The target is an HTH cro/C1-type domain-containing protein.

Target sequence: MIKLTRLKEMIAEKGQTYKKCAAVIHVSPQTFTKKMHGSSMFGIEEANNLGDFLGMTGKEKIDIFLS

Starting nanobody (VHH), numbered sequentially along the chain: QVQLVESGGGLVQAGGSLRLSCAASGRTSSIFAVGWFRQAPGKEREIVGAIIWIVGSTYYADSVRGRVTISRDYAQNTVYLQMNSLKPEDTAVYYCAATTLILQFPSDLSGNVHYWGQGTQVTVSS

The predicted pose of the binder on its target:
Amino acid sequence: MIKLTRLKEMIAEKGQTYKKCAAVIHVSPQTFTKKMHGSSMFGIEEANNLGDFLGMTGKEKIDIFLS
Amino acid sequence: QVQLVESGGGLVQAGGSLRLSCAASGRTSSIFAVGWFRQAPGKEREIVGAIIWIVGSTYYADSVRGRVTISRDYAQNTVYLQMNSLKPEDTAVYYCAATTLILQFPSDLSGNVHYWGQGTQVTVSS
Repeated sequence: MIKLTRLKEMIAEKGQTYKKCAAVIHVSPQTFTKKMHGSSMFGIEEANNLGDFLGMTGKEKIDIFLS
Repeated sequence: QVQLVESGGGLVQAGGSLRLSCAASGRTSSIFAVGWFRQAPGKEREIVGAIIWIVGSTYYADSVRGRVTISRDYAQNTVYLQMNSLKPEDTAVYYCAATTLILQFPSDLSGNVHYWGQGTQVTVSS
């Protein structure tokens, strides 16, 4: 299960917006919002690219997206 | 953008073993999970099992439990299905399948396939 609450906190901690995050993974802001609410699934490349944008380590990526 | 090519199918006697291979090419970094499905004549395609690419977690359908093992060769981007104690009812076309979506459970591959291989025939004779 993806730790969406932790992901939301991390986006805020890094001073980022859903609009910027959506652009990073090449989806609309509406689609990104659906992913953050669990209404649409993340792809593994989307998760990796978002993680890189937010400065996640490999361990953080695994903990948030692959746990 | 991902191509899957199965190999290793053929004719085998009941009680025998067979290893199928699924070679992935193209944008393989986009693959989250790979699985094996099979379709016997006149039946719907069914999942045999799945493996999550980076973590190695596996799932096996009850119909094959204890008789199959799924593994991955990281260097060759290849997934294997080792089948043992084969039965005539295992006769089917076997398909490799992949998803780019992060699944909560490997069994969720059944509803989330993005790429299919061409299939390889396995025939188990008595």

The structures and binding effects described here, however plausible, are computed predictions and not measurements.

Round 1 makes the replacement P106L in the binder's CDR3, where Pro106 has no lasting contact with the target. Carrying P106L, the modelled complex appears more stable than the starting one, and the variant becomes the parent, the design on which further replacements are made. Leu106 also stays off the target, but binder Ile54 now rests against target Leu66. Removing the proline may relax the loop and let the binder settle differently.

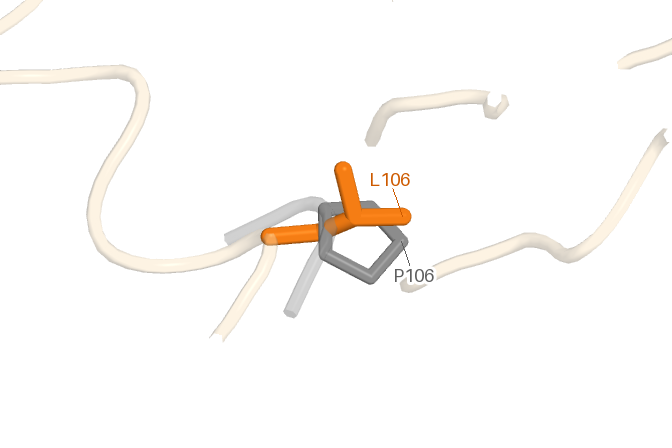
P106L, with the old side chain gray and the new one orange; target residues, blue in close-ups, are too distant to be drawn here. These views use one predicted model apiece and draw its polar contacts as dashes; the description keeps to bonds found in a majority of the models.

Round 2 tries S30H/I102L/L103G. In CDR1, Ser30 lies against target Glu45. In CDR3, Ile102 nestles among target Ile2, Phe42, Gly43, Ile44 and Phe65 and shares a backbone hydrogen bond with Phe42, while Leu103 grazes target Met1 and Met41. If the binder takes on these replacements, its engagement will likely be severely impaired, so the parent stays. No reliable binding geometry emerges. Reshaping the well-surrounded Ile102 is a plausible cause, although it is not tested alone.

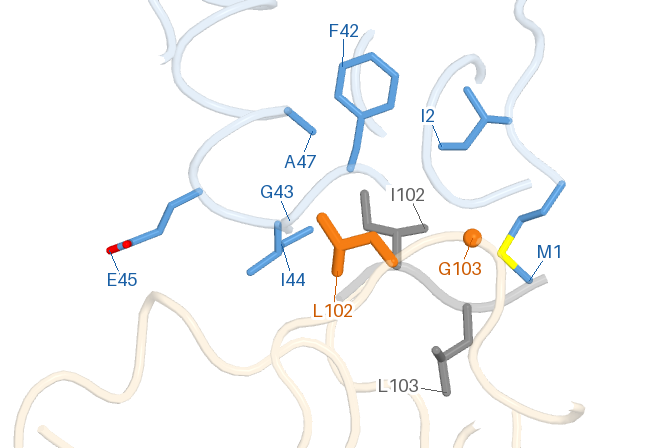
I102L and L103G laid onto the parent's pose, near target residues including Ile2, Phe42, Gly43 and Ile44.

Round 3 combines R27K/V55S. Arg27 of CDR1 forms a salt bridge with target Glu45, and Val55 of CDR2 leans on target Leu66. Applied to this binder, the pair is predicted to be highly detrimental to binding and is dropped. Lys27 keeps the salt bridge, but Ser55 leaves the target and binder Ser29 loses its hydrogen bond to Glu45. Either loss could contribute.

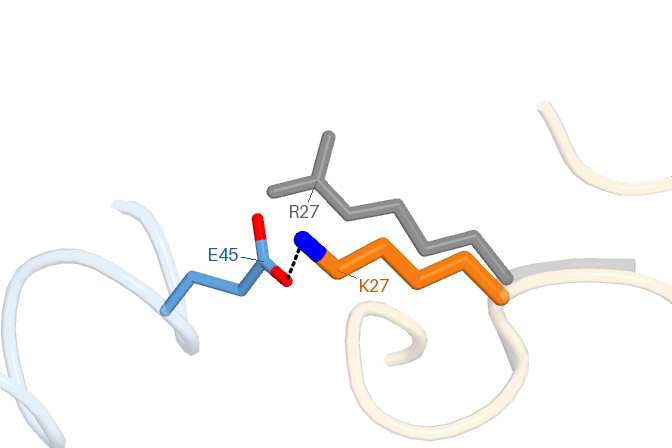
R27K beside target Glu45.

Round 4 alters CDR1 with S30H/I31L/F32Y. Ser30 meets target Glu45, Ile31 brushes target Ile44, and Phe32 spans target Ile44 and Leu66. In essence, the set pushes predicted binding downward, and the parent stands. His30 and Leu31 only skim Ile44, Tyr32 retains Leu66 alone, and binder Ser29 loses its hydrogen bond. The tyrosine hydroxyl may suit this nonpolar patch poorly, though the weaker hold on Glu45 could matter as much.

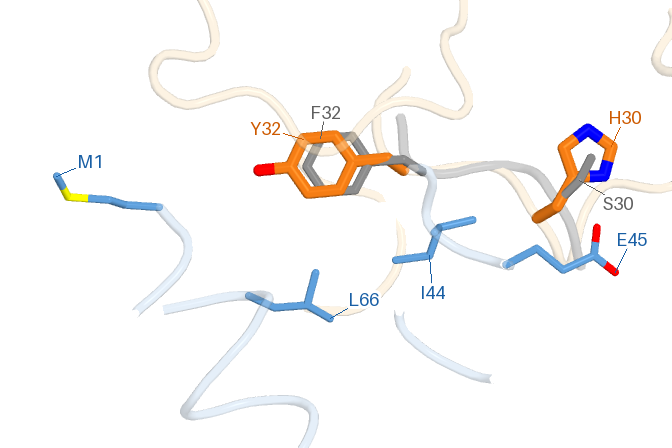
F32Y and S30H with target Met1, Ile44, Glu45 and Leu66.

Round 5 makes V55S alone, at the valine that touches target Leu66. The replacement renders the binder much less potent in predicted binding and is not kept. Ser55 finds no steady partner, binder Ile54 parts from Leu66, and binder Ile102 from target Ile2. In this parent, serine apparently gives up a hydrophobic contact without compensation, which could also account for round 3.

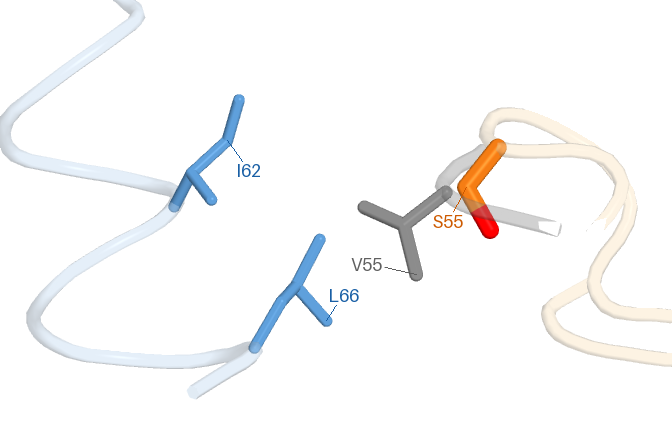
V55S with target Ile62 and Leu66.

Round 6 introduces I54F/L101S. Ile54 of CDR2 contacts target Ile44 and Leu66, and Leu101 of CDR3 covers target Met41. The variant is expected to be far less able to bind, and is set aside. It cannot be placed on the target with confidence. Crowding by the ring at 54 and loss of nonpolar surface at 101 are both possible causes.

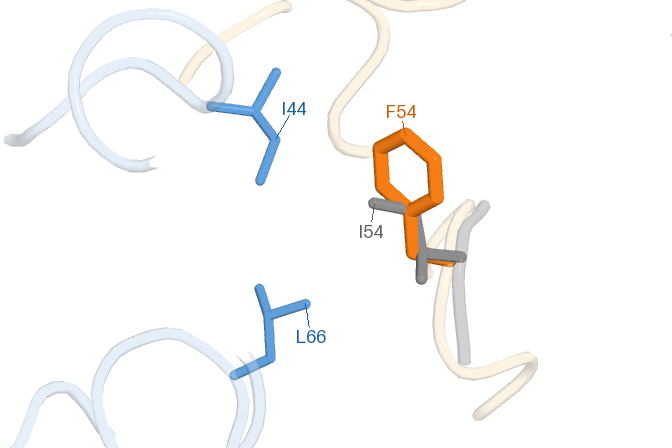
I54F laid onto the parent's pose, with target Ile44 and Leu66.

Round 7 tests L101Y, exchanging the leucine over target Met41 for an aromatic residue. With L101Y, the computed complex appears about as stable as that of the parent, which is retained. Tyr101 lies against the same methionine, whose flexible side chain can probably accommodate a ring as readily as a branched chain.

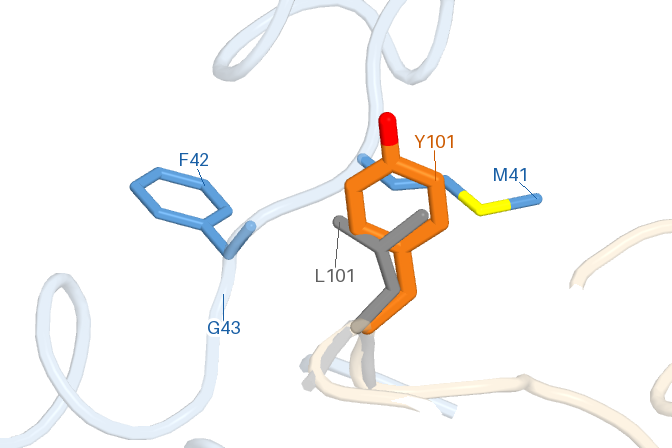
L101Y with target Met41, Phe42 and Gly43.

Round 8 pairs R27L/L101F, changing the arginine bridged to target Glu45 and the leucine on target Met41. If the binder adopts both, its engagement is predicted to be greatly impaired, and neither is kept. Phe101 maintains the methionine contact, whereas Leu27 scarcely reaches Glu45. Since a ring is tolerated at 101, the missing salt bridge is the likelier cause.

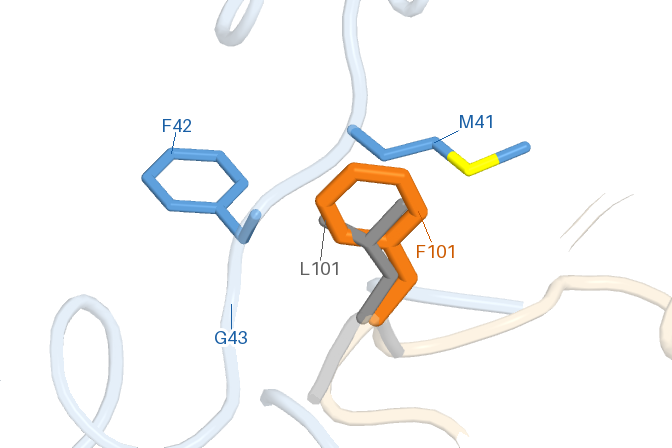
L101F with target Met41, Phe42 and Gly43.

Round 9 spreads S29F/S57N/F105H over all three CDRs. Ser29 hydrogen-bonds to target Glu45, while Ser57 and Phe105 have no persistent target contacts. Applied together, the replacements are predicted to be beneficial for binding, and they join P106L in the new parent. Phe29 lies against Glu45 in place of the hydrogen bond, and Asn57 and His105 remain unengaged. These contacts do not clearly explain the gain or show which replacement supplies it.

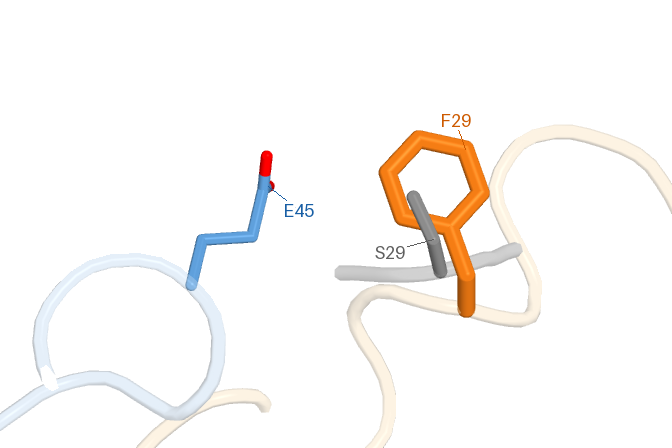
S29F beside target Glu45.

Round 10 examines I52V/L103F. Ile52 of CDR2 makes no steady target contact, and Leu103 lightly touches target Met1 and Met41. The pair pushes computed binding sharply downward and is discarded. Neither new residue engages the target; binder Asp108 gains a contact with Met41, while binder Ile54 loses target Leu66. The changes in side-chain size may shift the loops that form the interface.

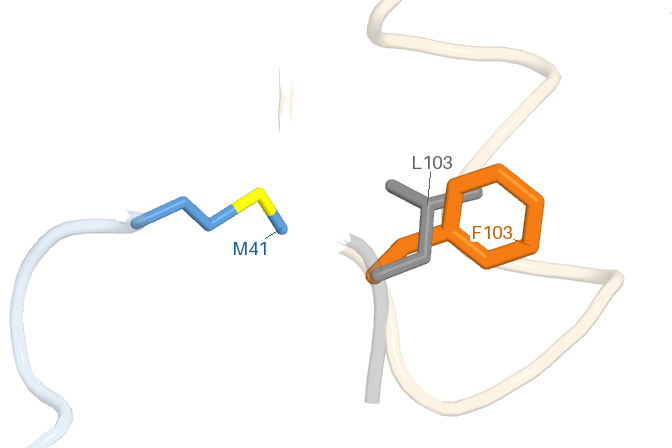
L103F with target Met41.

Round 11 makes F29D/V55G/L101F. Phe29 rests on target Glu45, Val55 on target Ile62 and Leu66, and Leu101 on target Met41. In the prediction, the set renders the nanobody a far less potent binder, so the parent is unchanged. Asp29 only grazes target Ile44, and both Gly55 and binder Ile54 lose Leu66, although Phe101 and binder Leu103 contact Met41. Lost hydrophobic packing in CDR2 and repulsion between Asp29 and Glu45 are both plausible costs.

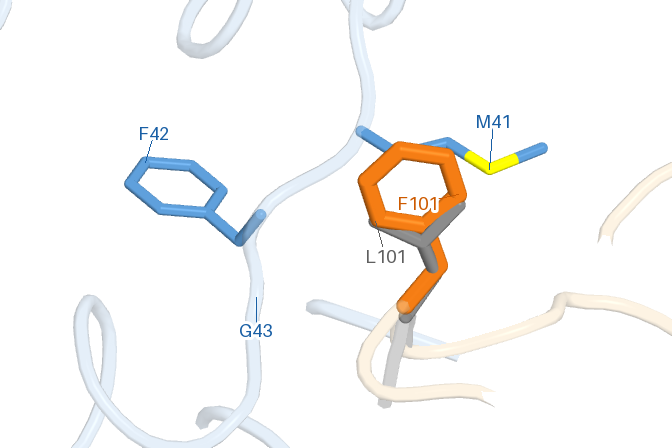
L101F beside target Met41, Phe42 and Gly43.

Round 12 returns to CDR1 with S30D/I31T/F32I. Ser30 adjoins target Glu45, Ile31 skims target Ile44, and Phe32 covers target Ile44 and Leu66. The variant is expected to leave the binder much less able to bind, and is not carried forward. No dependable pose is found. Isoleucine may fail to fill the space of the phenyl ring, and aspartate could again bring like charges together.

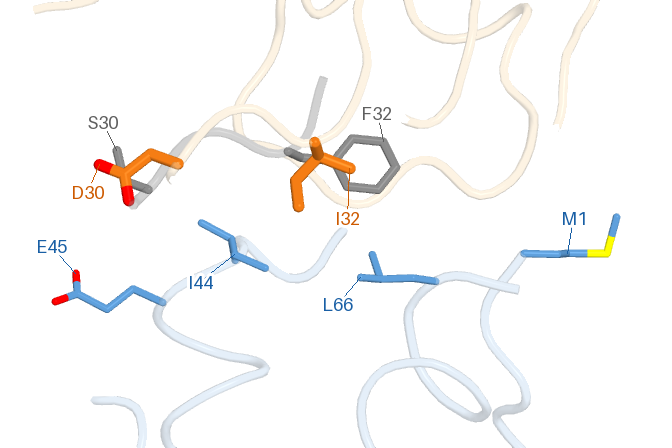
F32I and S30D with target Met1, Ile44, Glu45 and Leu66.

Round 13 places L101W/Q104Y in CDR3, where Leu101 sits on target Met41 and Gln104 just reaches target Met1. Carrying both, the modelled complex appears about as stable as before, and the parent remains. Trp101 keeps Met41, and Tyr104 settles against target Gly38 and Met41. The added aromatic contact seems to bring no net benefit.

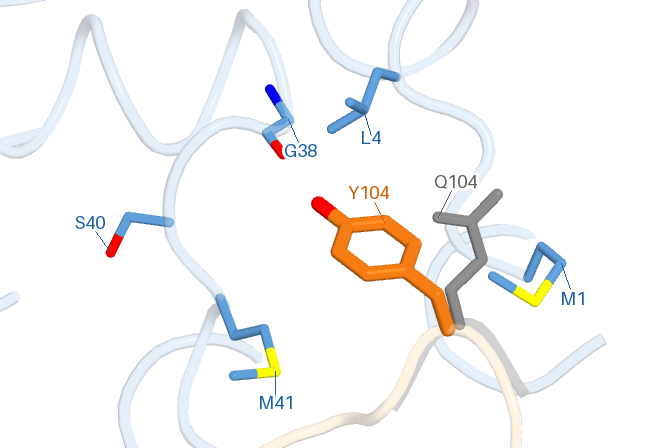
Q104Y with target Met1, Leu4, Gly38, Ser40 and Met41.

Round 14 tries R27Q/V55L/L103F. Arg27 pairs with target Glu45, Val55 contacts target Ile62 and Leu66, and Leu103 brushes target Met1 and Met41. If the binder takes on all three, its engagement is expected to be badly impaired, so they are dropped. Gln27 and Phe103 hold no steady contacts, and Leu55 keeps only Leu66. Binder Ile102 gains Leu66 as Ile54 loses it, and binder Asp108 meets Met41. The changes at Ile54 and Asp108 echo round 10, casting suspicion on L103F alongside the lost salt bridge.

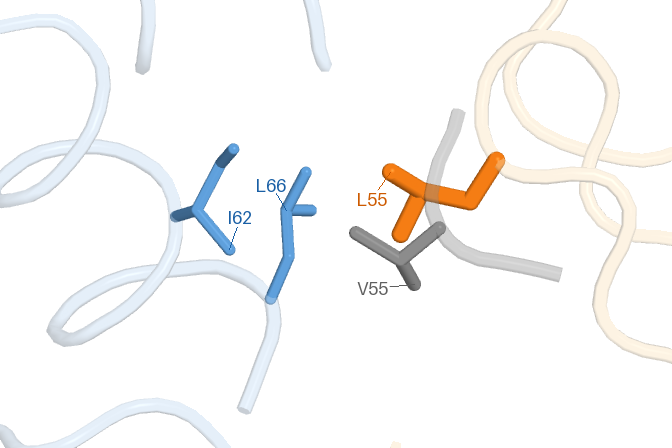
V55L with target Ile62 and Leu66.

Round 15 applies S30G/I54L/L101D to residues that touch target Glu45, Leu66 and Met41, respectively. The combination is predicted to be strongly detrimental to binding and is not retained. Gly30 only skims target Ile44 and Glu45, while Leu54 and Asp101 keep their predecessors' partners. The contacts change little, but a carboxylate against nonpolar methionine probably pays for shedding water, and glycine may loosen CDR1.

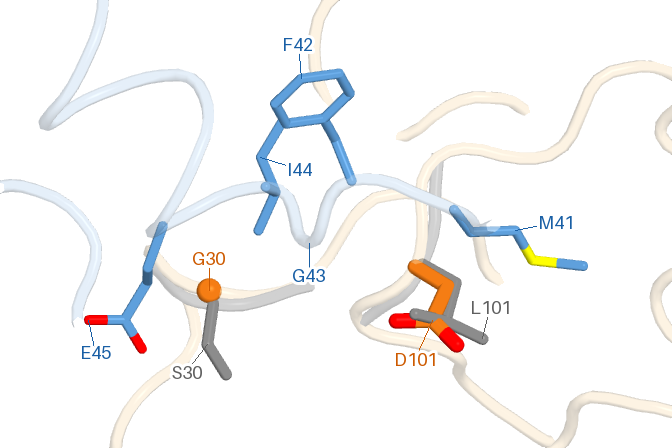
L101D and S30G with the target stretch from Met41 to Glu45.

Round 16 combines I31L/V55S. Ile31 lightly touches target Ile44, and Val55 lies against target Ile62 and Leu66. Overall, the pair pushes predicted binding upward, and the variant becomes the parent. Leu31 still only grazes Ile44, but Ser55 hydrogen-bonds to the backbone of Leu66. Binder Ile52, Asn57 and Tyr59 gain contacts with target Leu66, Ser67 and Met1, respectively, while binder Arg27, Phe29 and Ser30 all release target Glu45.

The grip thus seems to shift from CDR1 toward CDR2, giving serine a partner it lacks in rounds 3 and 5. That difference could stem from I31L, from the replacements of round 9, or from both.

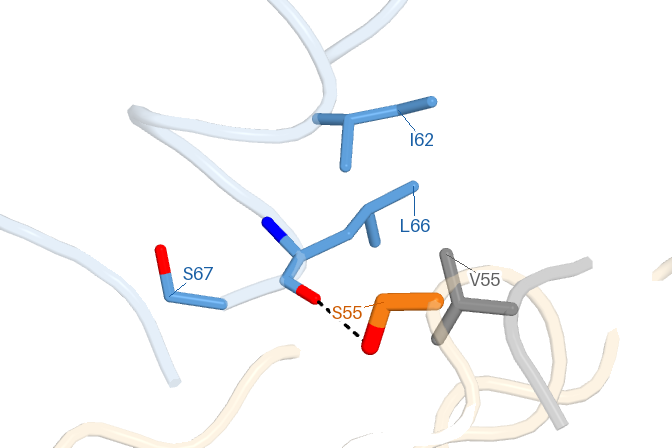
V55S with target Ile62, Leu66 and Ser67.

Round 17 introduces F32W/Y59F/L103D. In this parent, Phe32 touches target Met1, Ile44 and Leu66. Tyr59 contacts target Met1 and Ser67 and hydrogen-bonds to the latter's backbone, while Leu103 rests on target Met41 and shares a backbone hydrogen bond with target Ile2. The set renders the binder far less potent in computed binding and is rejected. No trustworthy pose results. Extra bulk at 32, the missing hydroxyl at 59 and a charge beside Met41 could each be responsible.

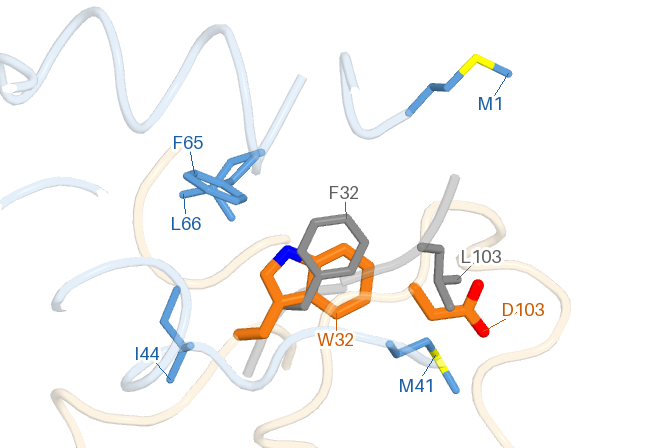
F32W and L103D with target Met1, Met41, Ile44, Phe65 and Leu66.

Round 18 tests V34I/L101Y. Val34 of CDR1 has no lasting target contact, and Leu101 lies on target Met41. The variant is predicted to leave the binder better able to bind, and becomes the parent. Ile34 stays off the target, Tyr101 keeps Met41, and binder Ser55 now also presses against target Leu66. Because L101Y is neutral in an earlier parent, an internal adjustment by Ile34 is a possible explanation, but tyrosine might also suit the rearranged interface better.

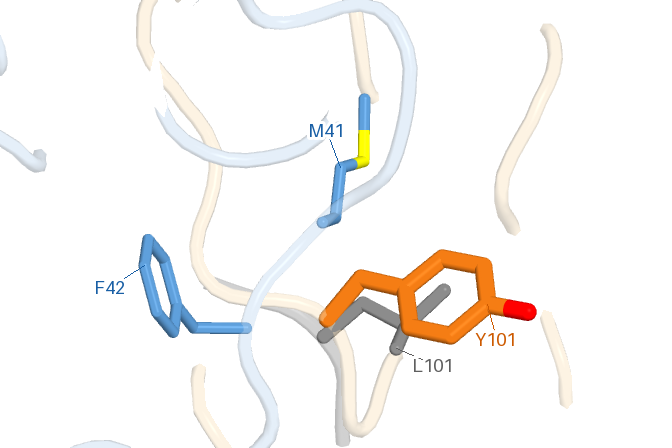
L101Y with target Met41 and Phe42.

Round 19 makes I102E/Q104W. Ile102 sits among target Ile2, Phe42, Gly43, Ile44 and Phe65, with its backbone hydrogen-bonded to Phe42, and Gln104 contacts target Ile2 and Leu4. Carrying this pair, the modelled complex appears far less stable, and the parent is kept. The variant has no convincing placement on the target. Burying a charge in so hydrophobic a site is probably costly, and tryptophan may add crowding.

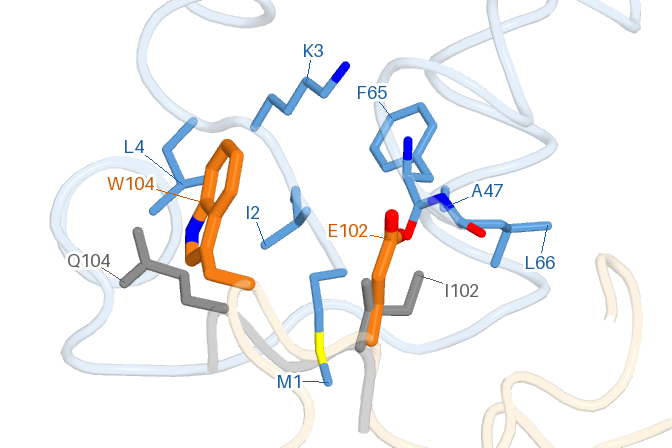
I102E and Q104W laid onto the parent's pose, near target residues including Met1, Ile2, Leu4, Phe65 and Leu66.

The best design overall comes from round 18. It carries S29F/I31L/V34I/V55S/S57N/L101Y/F105H/P106L, has a confidently modelled interface, and is predicted to bind far better than the starting nanobody.

Final sequence: QVQLVESGGGLVQAGGSLRLSCAASGRTFSLFAIGWFRQAPGKEREIVGAIIWISGNTYYADSVRGRVTISRDYAQNTVYLQMNSLKPEDTAVYYCAATTYILQHLSDLSGNVHYWGQGTQVTVSS

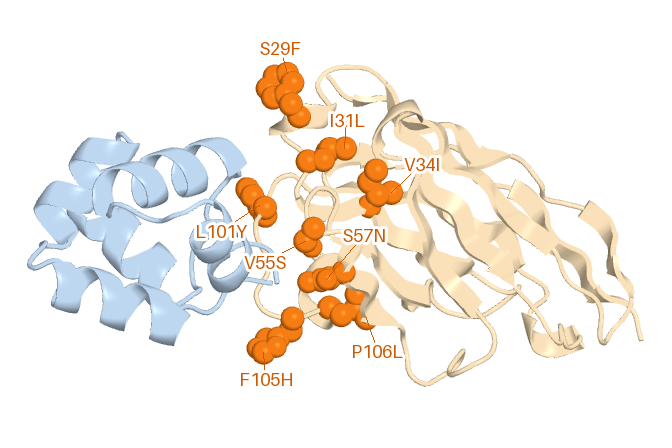
The whole final complex, with the target pale blue, the binder pale orange and the side chains that differ from the start as orange spheres.

For this target, the predictions favor a binder that covers a hydrophobic surface with well-fitted side chains and hydrogen-bonds to the adjoining backbone. CDR3 supplies the center, with Ile102 among target Ile2, Phe42, Ile44 and Phe65, Leu103 on target Met41, and backbone bonds from these two binder residues to Phe42 and Ile2. Binder position 101 accepts leucine or an aromatic residue such as tyrosine over Met41, which binder Asn112 also touches, and Gln104 reaches target Ile2 and Leu4.

Around target Leu66 and the two ends of the target chain, the favored binder residues are Phe32, Ile52 and Ile54 for nonpolar packing, with Asn57 and Tyr59 against target Ser67. Binder position 55 does best with valine for packing, or with serine where it can bond to the backbone of Leu66. The salt bridge from binder Arg27 to target Glu45 appears useful in the earlier arrangement but dispensable once CDR2 engages more fully.

The predictions disfavor variants with acidic residues at binder positions 101 to 103, a ring at 103, or a replacement for Phe32, Ile54 or Ile102, although all of these warnings rest on combined replacements. They also suggest that residues off the interface deserve attention, and that the value of a replacement can depend on the sequence that receives it.